A nanobody against EthD

How does a binder grip a surface that mixes greasy side chains, acidic groups and exposed backbone? Covering nonpolar atoms tends to pay, but each polar group stripped of water needs a new partner. That is the problem on EthD, the ethyl tert-butyl ether degradation protein from Gammaproteobacteria. Every structure and binding effect here is computed, with no experimental measurement behind it.

Our target: MNEYVLVVYSNPAPGLEQEYNDWYNNQHLKDVLAQPGYISARRFKLTDFKLDEAMPDPSHQYVAFYNMVTDDPEKALNDMKTRVETGVIGLTEAMAPDFLAFCYAAASPMAYE

Our starting nanobody: QVQLQESGGGLVQAGGSLRLSCAKSGRNLAILGWGWFRQAPGKEREFVAAITWYNGRTNYADSVKGRFTILRDKGMNTAYLQMNSLEPEDTAVYYCAARYFSFSGIGEYYFWGQGTQVTVSS

Co-folded model of the target and the binder:
């Protein structure tokens, strides 16, 4: 099986950050991880810290990383899409519609120091 | 291929109560929330109440606050409007609406029912 990561950038809808985080942390992560091939997840919030002031400002306040192990990443993604669009995986109006999702394949073994 | 059907309207005396139901049938869609709107003769359609699917957060028009309660099932198939302490000014056709998610776009209320008449006599 190959290893992948699904990276999802999103924003809360204006004034609804608490509801957005409650839904994401308490329901959405579990709903995604119940799907075959999605094995772990963690969310992060953008900080004010920059590597360099010349770096452009990001467009999204939050990112979720979903670790995937699957023989068929296209099927895993298509099944996720269908389950979201049919309401098997429910969403909240508190998530802004400008989210982006990208699937990357592992390009190296895990590195440690 | 998705339909919303209202029921529960009718004639009621002032001070009375009615419960409206809105049933979704057809294709499974990811419902984000439900709304109720109403239109009295000669007036524009006005917002009455809305509820989110996820946590049931509600919003009400000032004219109905404290008297009306919007409810929904978690299964994304049904919404309700409990109308108490009805007044002649509440007389209108009541419409339910649903917002749904699609990767091609998230819109305003996208599916509408055909409406149910509520008439409040003095």
């Amino acid at each position: 099986m190959n290893e992948y990561v699904l990276v999802v950038y999103s924003n809360p809808a204006p004034g609804l950050e608490q509801e957005y985080n409650d839904w994401y942390n308490n329901q959405h992560l579990k709903d995604v991880l119940a799907q075959p091939g999605y094995i772990s997840a963690r969310r992060f919030k953008l900080t004010d810290f920059k590597l360099d002031e010349a770096m452009p400002d990001p467009s999204h306040q939050y990112v979720a990383f979903y670790n995937m192990v699957t023989d068929d990443p296209e099927k895993a993604l298509n099944d996720m899409k269908t389950r979201v669009e049919t309401g098997v995986i429910g969403l909240t109006e508190a998530m802004a519609p400008d989210f982006l999702a990208f699937c990357y394949a592992a390009a190296s073994p895990m590195a440690y120091e | 291929q998705v339909q919303l059907q209202e029921s529960g309207g009718g004639l009621v005396q002032a001070g009375g109560s009615l419960r409206l139901s809105c049933a979704k049938s057809g294709r499974n869609l990811a419902i984000l929330g439900w709304g109720w709107f109403r239109q009295a003769p000669g007036k524009e359609r006005e917002f009455v109440a809305a509820i989110t699917w996820y946590n049931g957060r509600t919003n009400y028009a000032d004219s109905v606050k404290g008297r009306f309660t919007i409810l929904r099932d978690k299964g994304m198939n049904t919404a309700y409007l409990q109308m108490n302490s009805l007044e002649p000014e509440d007389t209108a056709v009541y419409y339910c609406a649903a917002r749904y998610f699609s990767f091609s776009g998230i819109g305003e209320y996208y599916f509408w029912g055909q409406g149910t008449q509520v008439t409040v006599s003095s």

Numbering runs sequentially along each chain, without an antibody scheme. At the outset, the binder's CDR1 loop lies along target Glu85, Leu91 and Glu93. CDR2 reaches the target helix bearing Asp22 and Trp23, and CDR3 covers target Val84, Leu91 and Phe99. Each variant is made from, and compared with, the best design so far.

1. Phe101Asn with Phe103Glu, both in CDR3, is predicted to impair binding greatly. The original rings together cover target Val84, Leu91 and Phe99, and the variant cannot be placed reliably. Polar groups probably suit this greasy patch poorly, though we cannot apportion the blame.

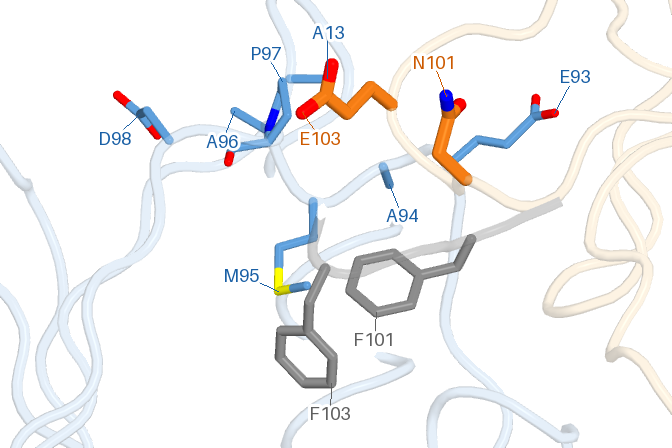
Phe101Asn and Phe103Glu overlaid on the earlier pose near target Glu93, Met95 and Pro97, with old side chains gray, new ones orange and target residues blue. Each close-up shows one of several predicted models, with close polar atoms joined by dashes; the text counts only contacts that most of the models share.

2. Phe103His alone is expected to give a much weaker binder. Phenylalanine rests against target Lys81, Val84, Glu85 and Phe99, whereas histidine yields no dependable model. A smaller, more polar ring apparently does not suffice.

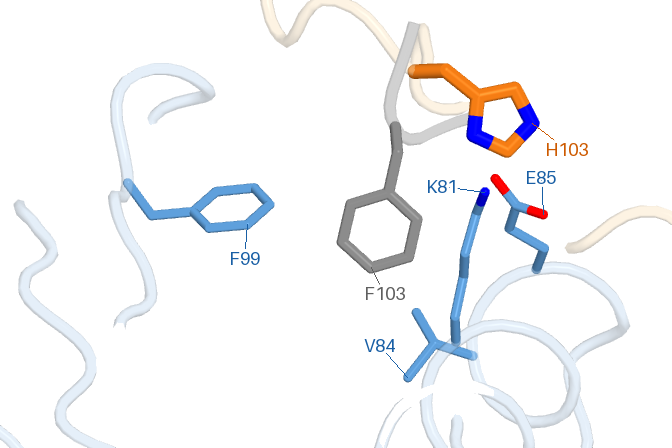
Phe103His overlaid on the earlier pose, with target Lys81, Val84, Glu85 and Phe99.

3. With Tyr54Phe in CDR2 and Phe101Tyr, predicted binding falls sharply. The first change removes the hydroxyl that presumably bonds to the backbone of target Asp22 and Trp23; the second brings a hydroxyl to the greasy patch. Either could be costly, and the new pose is uncertain.

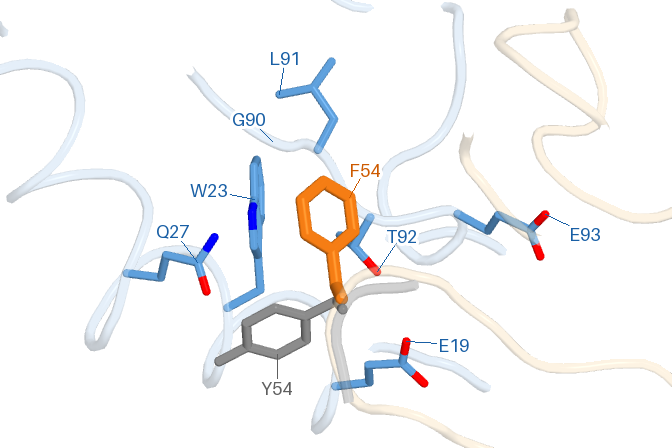
Tyr54Phe overlaid on the earlier pose, near target Trp23, Gln27 and Thr92.

4. Leu29Val and Ala30Asn, in CDR1, are predicted to improve binding. Position 29 only grazes the target, before and after. Asn30 keeps alanine's backbone hydrogen bond to target Glu85 and adds bonds to the backbone of target Val84, Ile89 and Leu91. An amide suits exposed backbone, making it the likelier contributor, though it is not tested alone. Both changes carry forward.

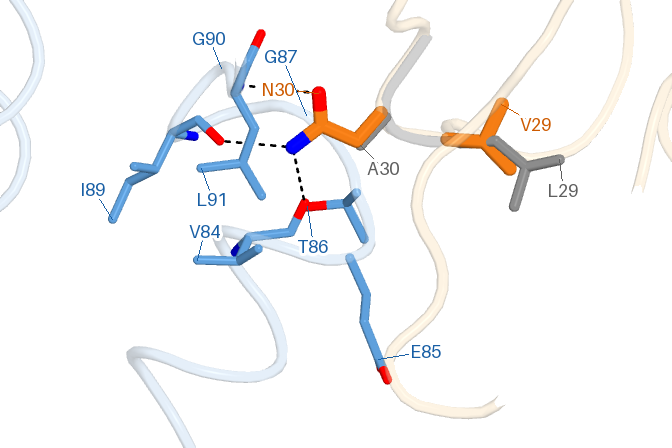
Ala30Asn and Leu29Val beside target Val84, Glu85, Ile89 and Leu91.

5. Gly33Ser in CDR1 and Glu108Tyr in CDR3 are expected to make a much stronger binder. Neither old residue has a steady contact. Now Ser33 hydrogen-bonds to target Glu93, while Tyr108 lies against target Glu93 and Pro97 and bonds to the backbone of target Thr92 and Met95. Removing a negative charge near the target's acid may also help. The credit belongs to the pair, and both stay.

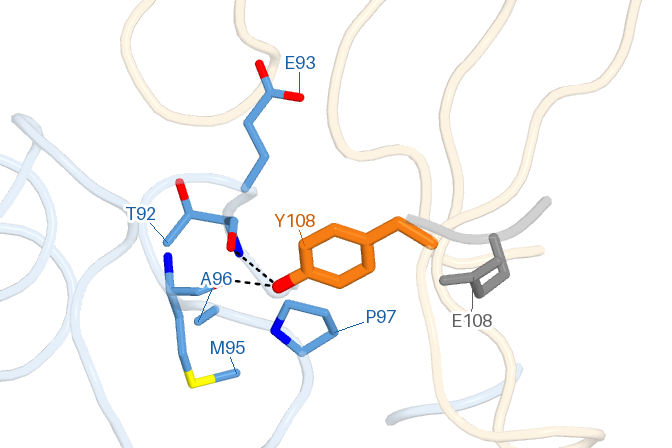
Glu108Tyr near target Thr92, Glu93, Met95 and Pro97, with the old binder overlaid on the new pose.

6. Arg99Leu with Phe103Leu, in CDR3, is predicted to impair binding. Position 99 loses its salt bridge to target Glu93, although binder Arg57 picks one up. Leu103 still touches target Lys81 and Glu85 but no longer reaches Val84 or Phe99. Either loss could matter.

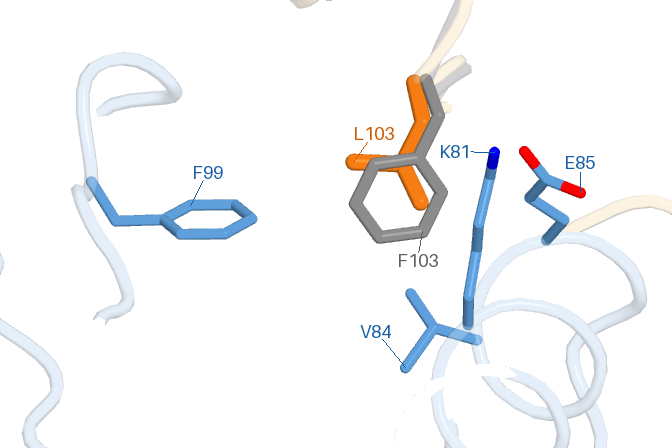
Phe103Leu among target Lys81, Val84, Glu85 and Phe99.

7. From Tyr54Arg and Phe103Asp we expect a far weaker binder. Tyr54 leans on target Trp23 and Gln27, and Phe103 on the greasy patch. Charged replacements probably cannot supply that packing, and no trustworthy pose emerges.

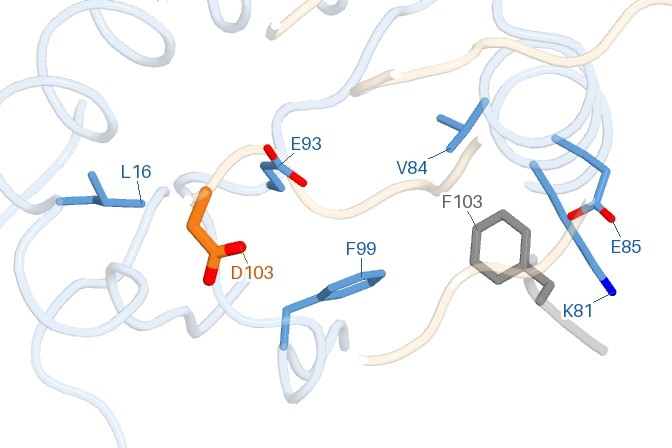
Phe103Asp overlaid on the earlier pose, near target Lys81, Val84, Glu85 and Phe99.

8. Phe103Leu with Ile106Phe, also in CDR3, is predicted to impair binding severely. Leucine again lets go of target Val84 and Phe99. Phe106 settles against target Asp98 and Phe99, where isoleucine only brushes the surface, but a ring here does not appear to replace the one at 103.

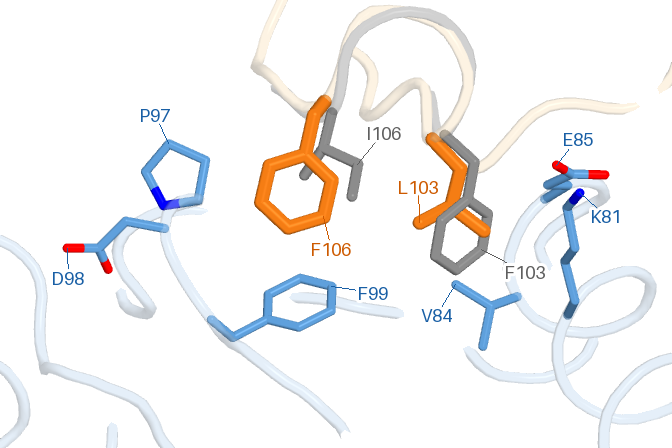
Phe103Leu and Ile106Phe with target Val84, Glu85, Asp98 and Phe99.

9. Asn55His in CDR2 and Phe101Ile together lower predicted binding steeply. Asn55 hardly meets the target, while histidine contacts target Glu19 and Trp23 and bonds to Asp22. However, Ile101 loses target Val84, and binder Phe103 and Tyr108 lose hydrogen bonds to target Glu85 and Thr92, respectively. The ring at 101 may help seat the whole loop.

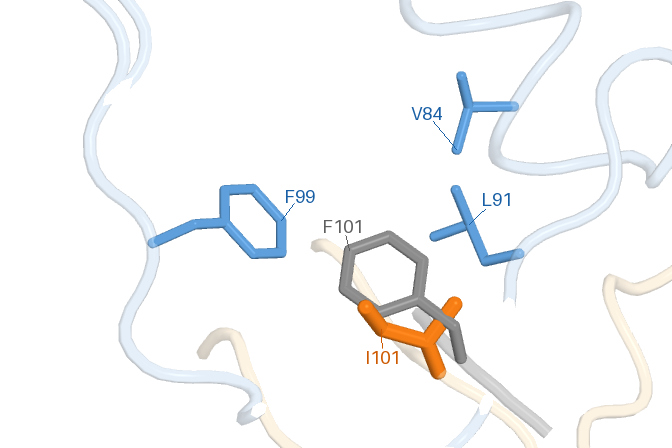
Phe101Ile beside target Val84, Leu91 and Phe99.

10. Leu32Glu in CDR1 with Tyr108Arg is expected to bind far more weakly. The complex is too uncertain to read, but the first change puts an acid where leucine touches target Leu91, Thr92 and Glu93. The second removes the tyrosine that bonds to target backbone. Both are plausible costs.

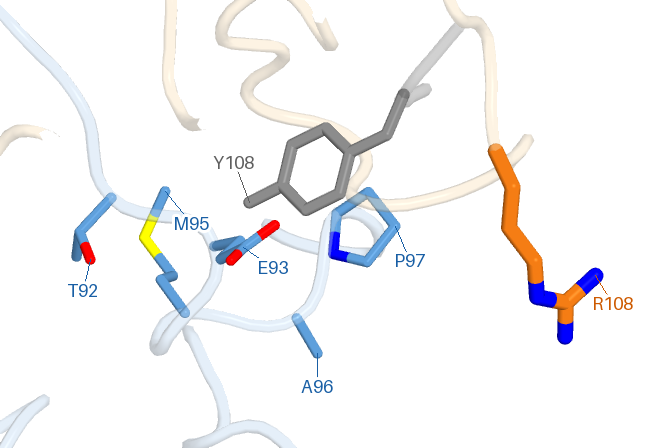
Tyr108Arg overlaid on the earlier pose, near target Thr92, Glu93, Met95 and Pro97.

11. Ile106Asn is predicted to impair binding. Isoleucine skims target Pro97 and Phe99, while asparagine hydrogen-bonds to the backbone of both. These contacts do not explain the loss; perhaps the bonds fail to repay the cost of taking the amide out of water.

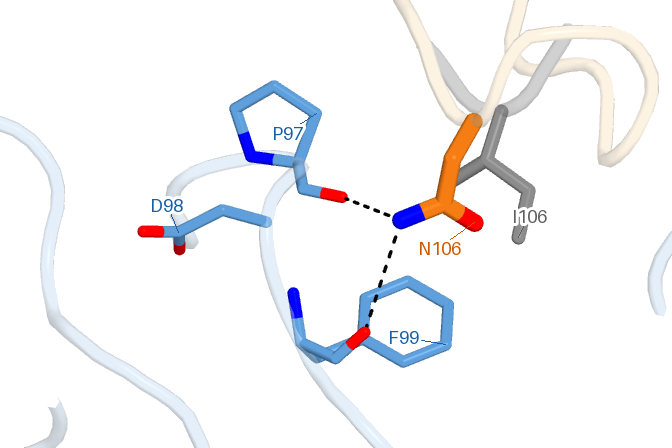
Ile106Asn beside target Pro97, Asp98 and Phe99.

12. Leu32Tyr and the CDR3 change Ser102Arg bring a large drop in predicted binding. Leu32 fits against target Leu91 through Glu93, and Ser102 hydrogen-bonds to target Glu85. The bulkier replacements may crowd these spots, but we have no reliable pose to check.

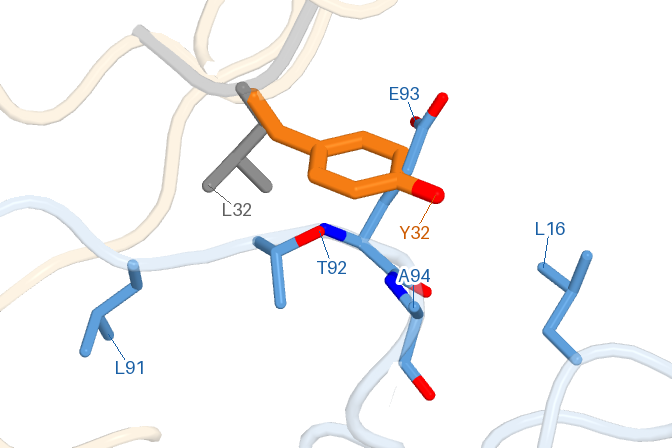
Leu32Tyr overlaid on the earlier pose, near target Leu91, Thr92 and Glu93.

13. Val29Arg plus Phe101His is expected to be a much weaker binder. Its placement is unresolved. Since Val29 is peripheral while Phe101 covers target Val84, Leu91 and Phe99, suspicion falls on the polar histidine, without clearing the arginine.

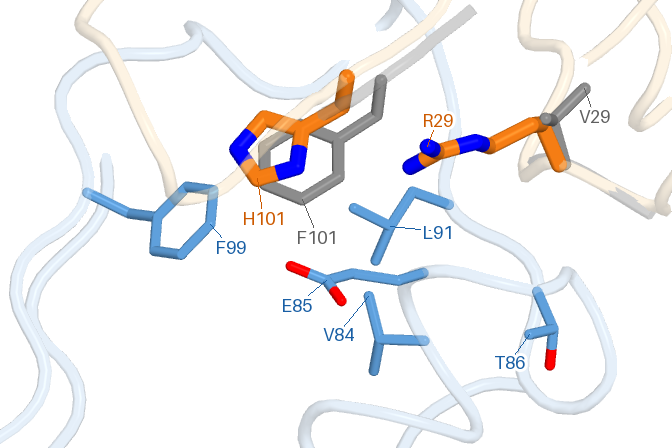
Phe101His and Val29Arg overlaid on the earlier pose, with target Val84, Thr86, Leu91 and Phe99.

14. Asn30Thr and Tyr54Trp are predicted to impair binding greatly. Threonine bonds to the backbone of target Val84, Glu85 and Gly87, giving up asparagine's bonds to Ile89 and Leu91. Tryptophan keeps tyrosine's packing, extends it and bonds to target Glu19. Contacts remain plentiful, so they offer no clear explanation.

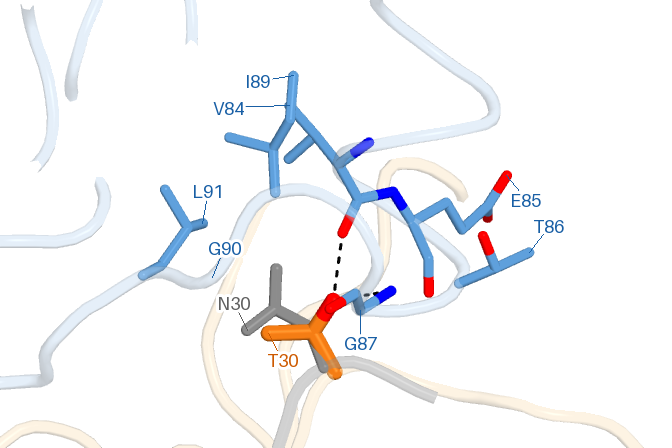
Asn30Thr with target Val84, Glu85, Gly87, Ile89 and Leu91.

15. Trp53Glu, in CDR2, is predicted to improve binding. Neither residue holds a steady contact with the target, although neighboring binder Tyr54 gains a hydrogen bond to the backbone of target Trp23. The benefit may be indirect, through the way the loop sits. This change carries forward.

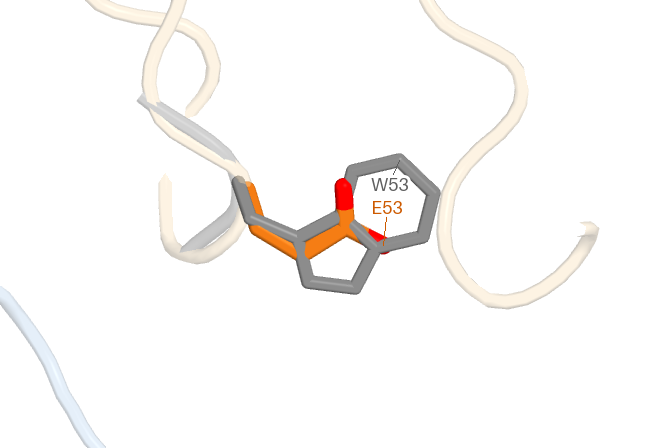
Trp53Glu, with no target residue close enough to draw.

16. With Asn30Ala and Tyr108Gln, a far weaker binder is expected. Alanine keeps the backbone bond to target Glu85 but loses those to Val84, Ile89 and Leu91. Glutamine merely grazes target Glu93, forfeiting tyrosine's packing and hydrogen bonds. This supports the value of these two positions without separating them.

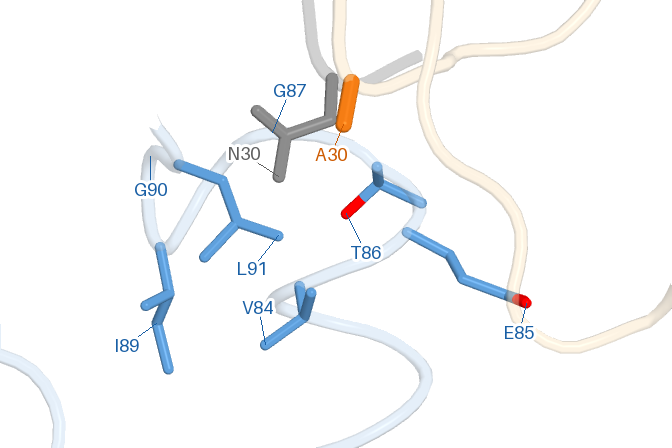
Asn30Ala beside target Val84, Glu85, Ile89 and Leu91.

17. Phe101Thr alone is predicted to impair binding severely. Where the ring spans target Val84, Leu91 and Phe99, threonine scarcely reaches Leu91. This is our clearest sign that position 101 needs a large nonpolar side chain.

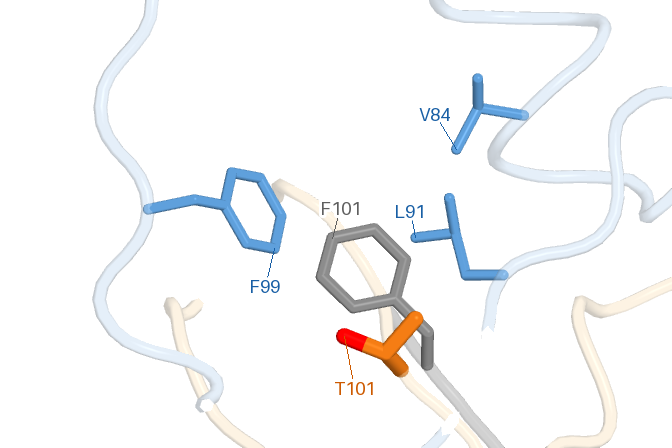
Phe101Thr with target Val84, Leu91 and Phe99.

The best design overall is variant 15, carrying Leu29Val, Ala30Asn, Gly33Ser, Trp53Glu and Glu108Tyr. Its interface is confidently modelled, and it is expected to bind much more strongly than the starting nanobody.

Its sequence: QVQLQESGGGLVQAGGSLRLSCAKSGRNVNILSWGWFRQAPGKEREFVAAITEYNGRTNYADSVKGRFTILRDKGMNTAYLQMNSLEPEDTAVYYCAARYFSFSGIGYYYFWGQGTQVTVSS

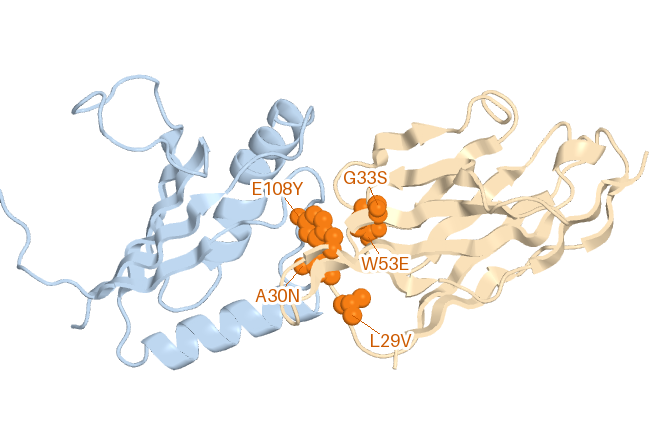
The final complex, with the target pale blue, the binder pale orange and side chains that differ from the start as orange spheres.

So what does EthD want? The predictions favor phenylalanines at binder positions 101 and 103, covering the patch formed by target Val84, Leu91 and Phe99. Around that core, they favor side chains that meet exposed target backbone: an amide at 30 and tyrosines at 54 and 108. Binder Leu32, Ser33 and Arg99 supply packing, a hydroxyl and a positive charge to target Glu93, while binder Ser102 partners target Glu85. At binder position 53, glutamate is preferred to tryptophan. Several of these preferences rest on paired changes.

The predictions argue against smaller or more polar residues at 101 and 103 and, less directly, against extra bulk or an acid at 32. They also caution against adding hydrogen bonds for their own sake, since asparagine at 106 makes new ones and is still expected to bind more weakly.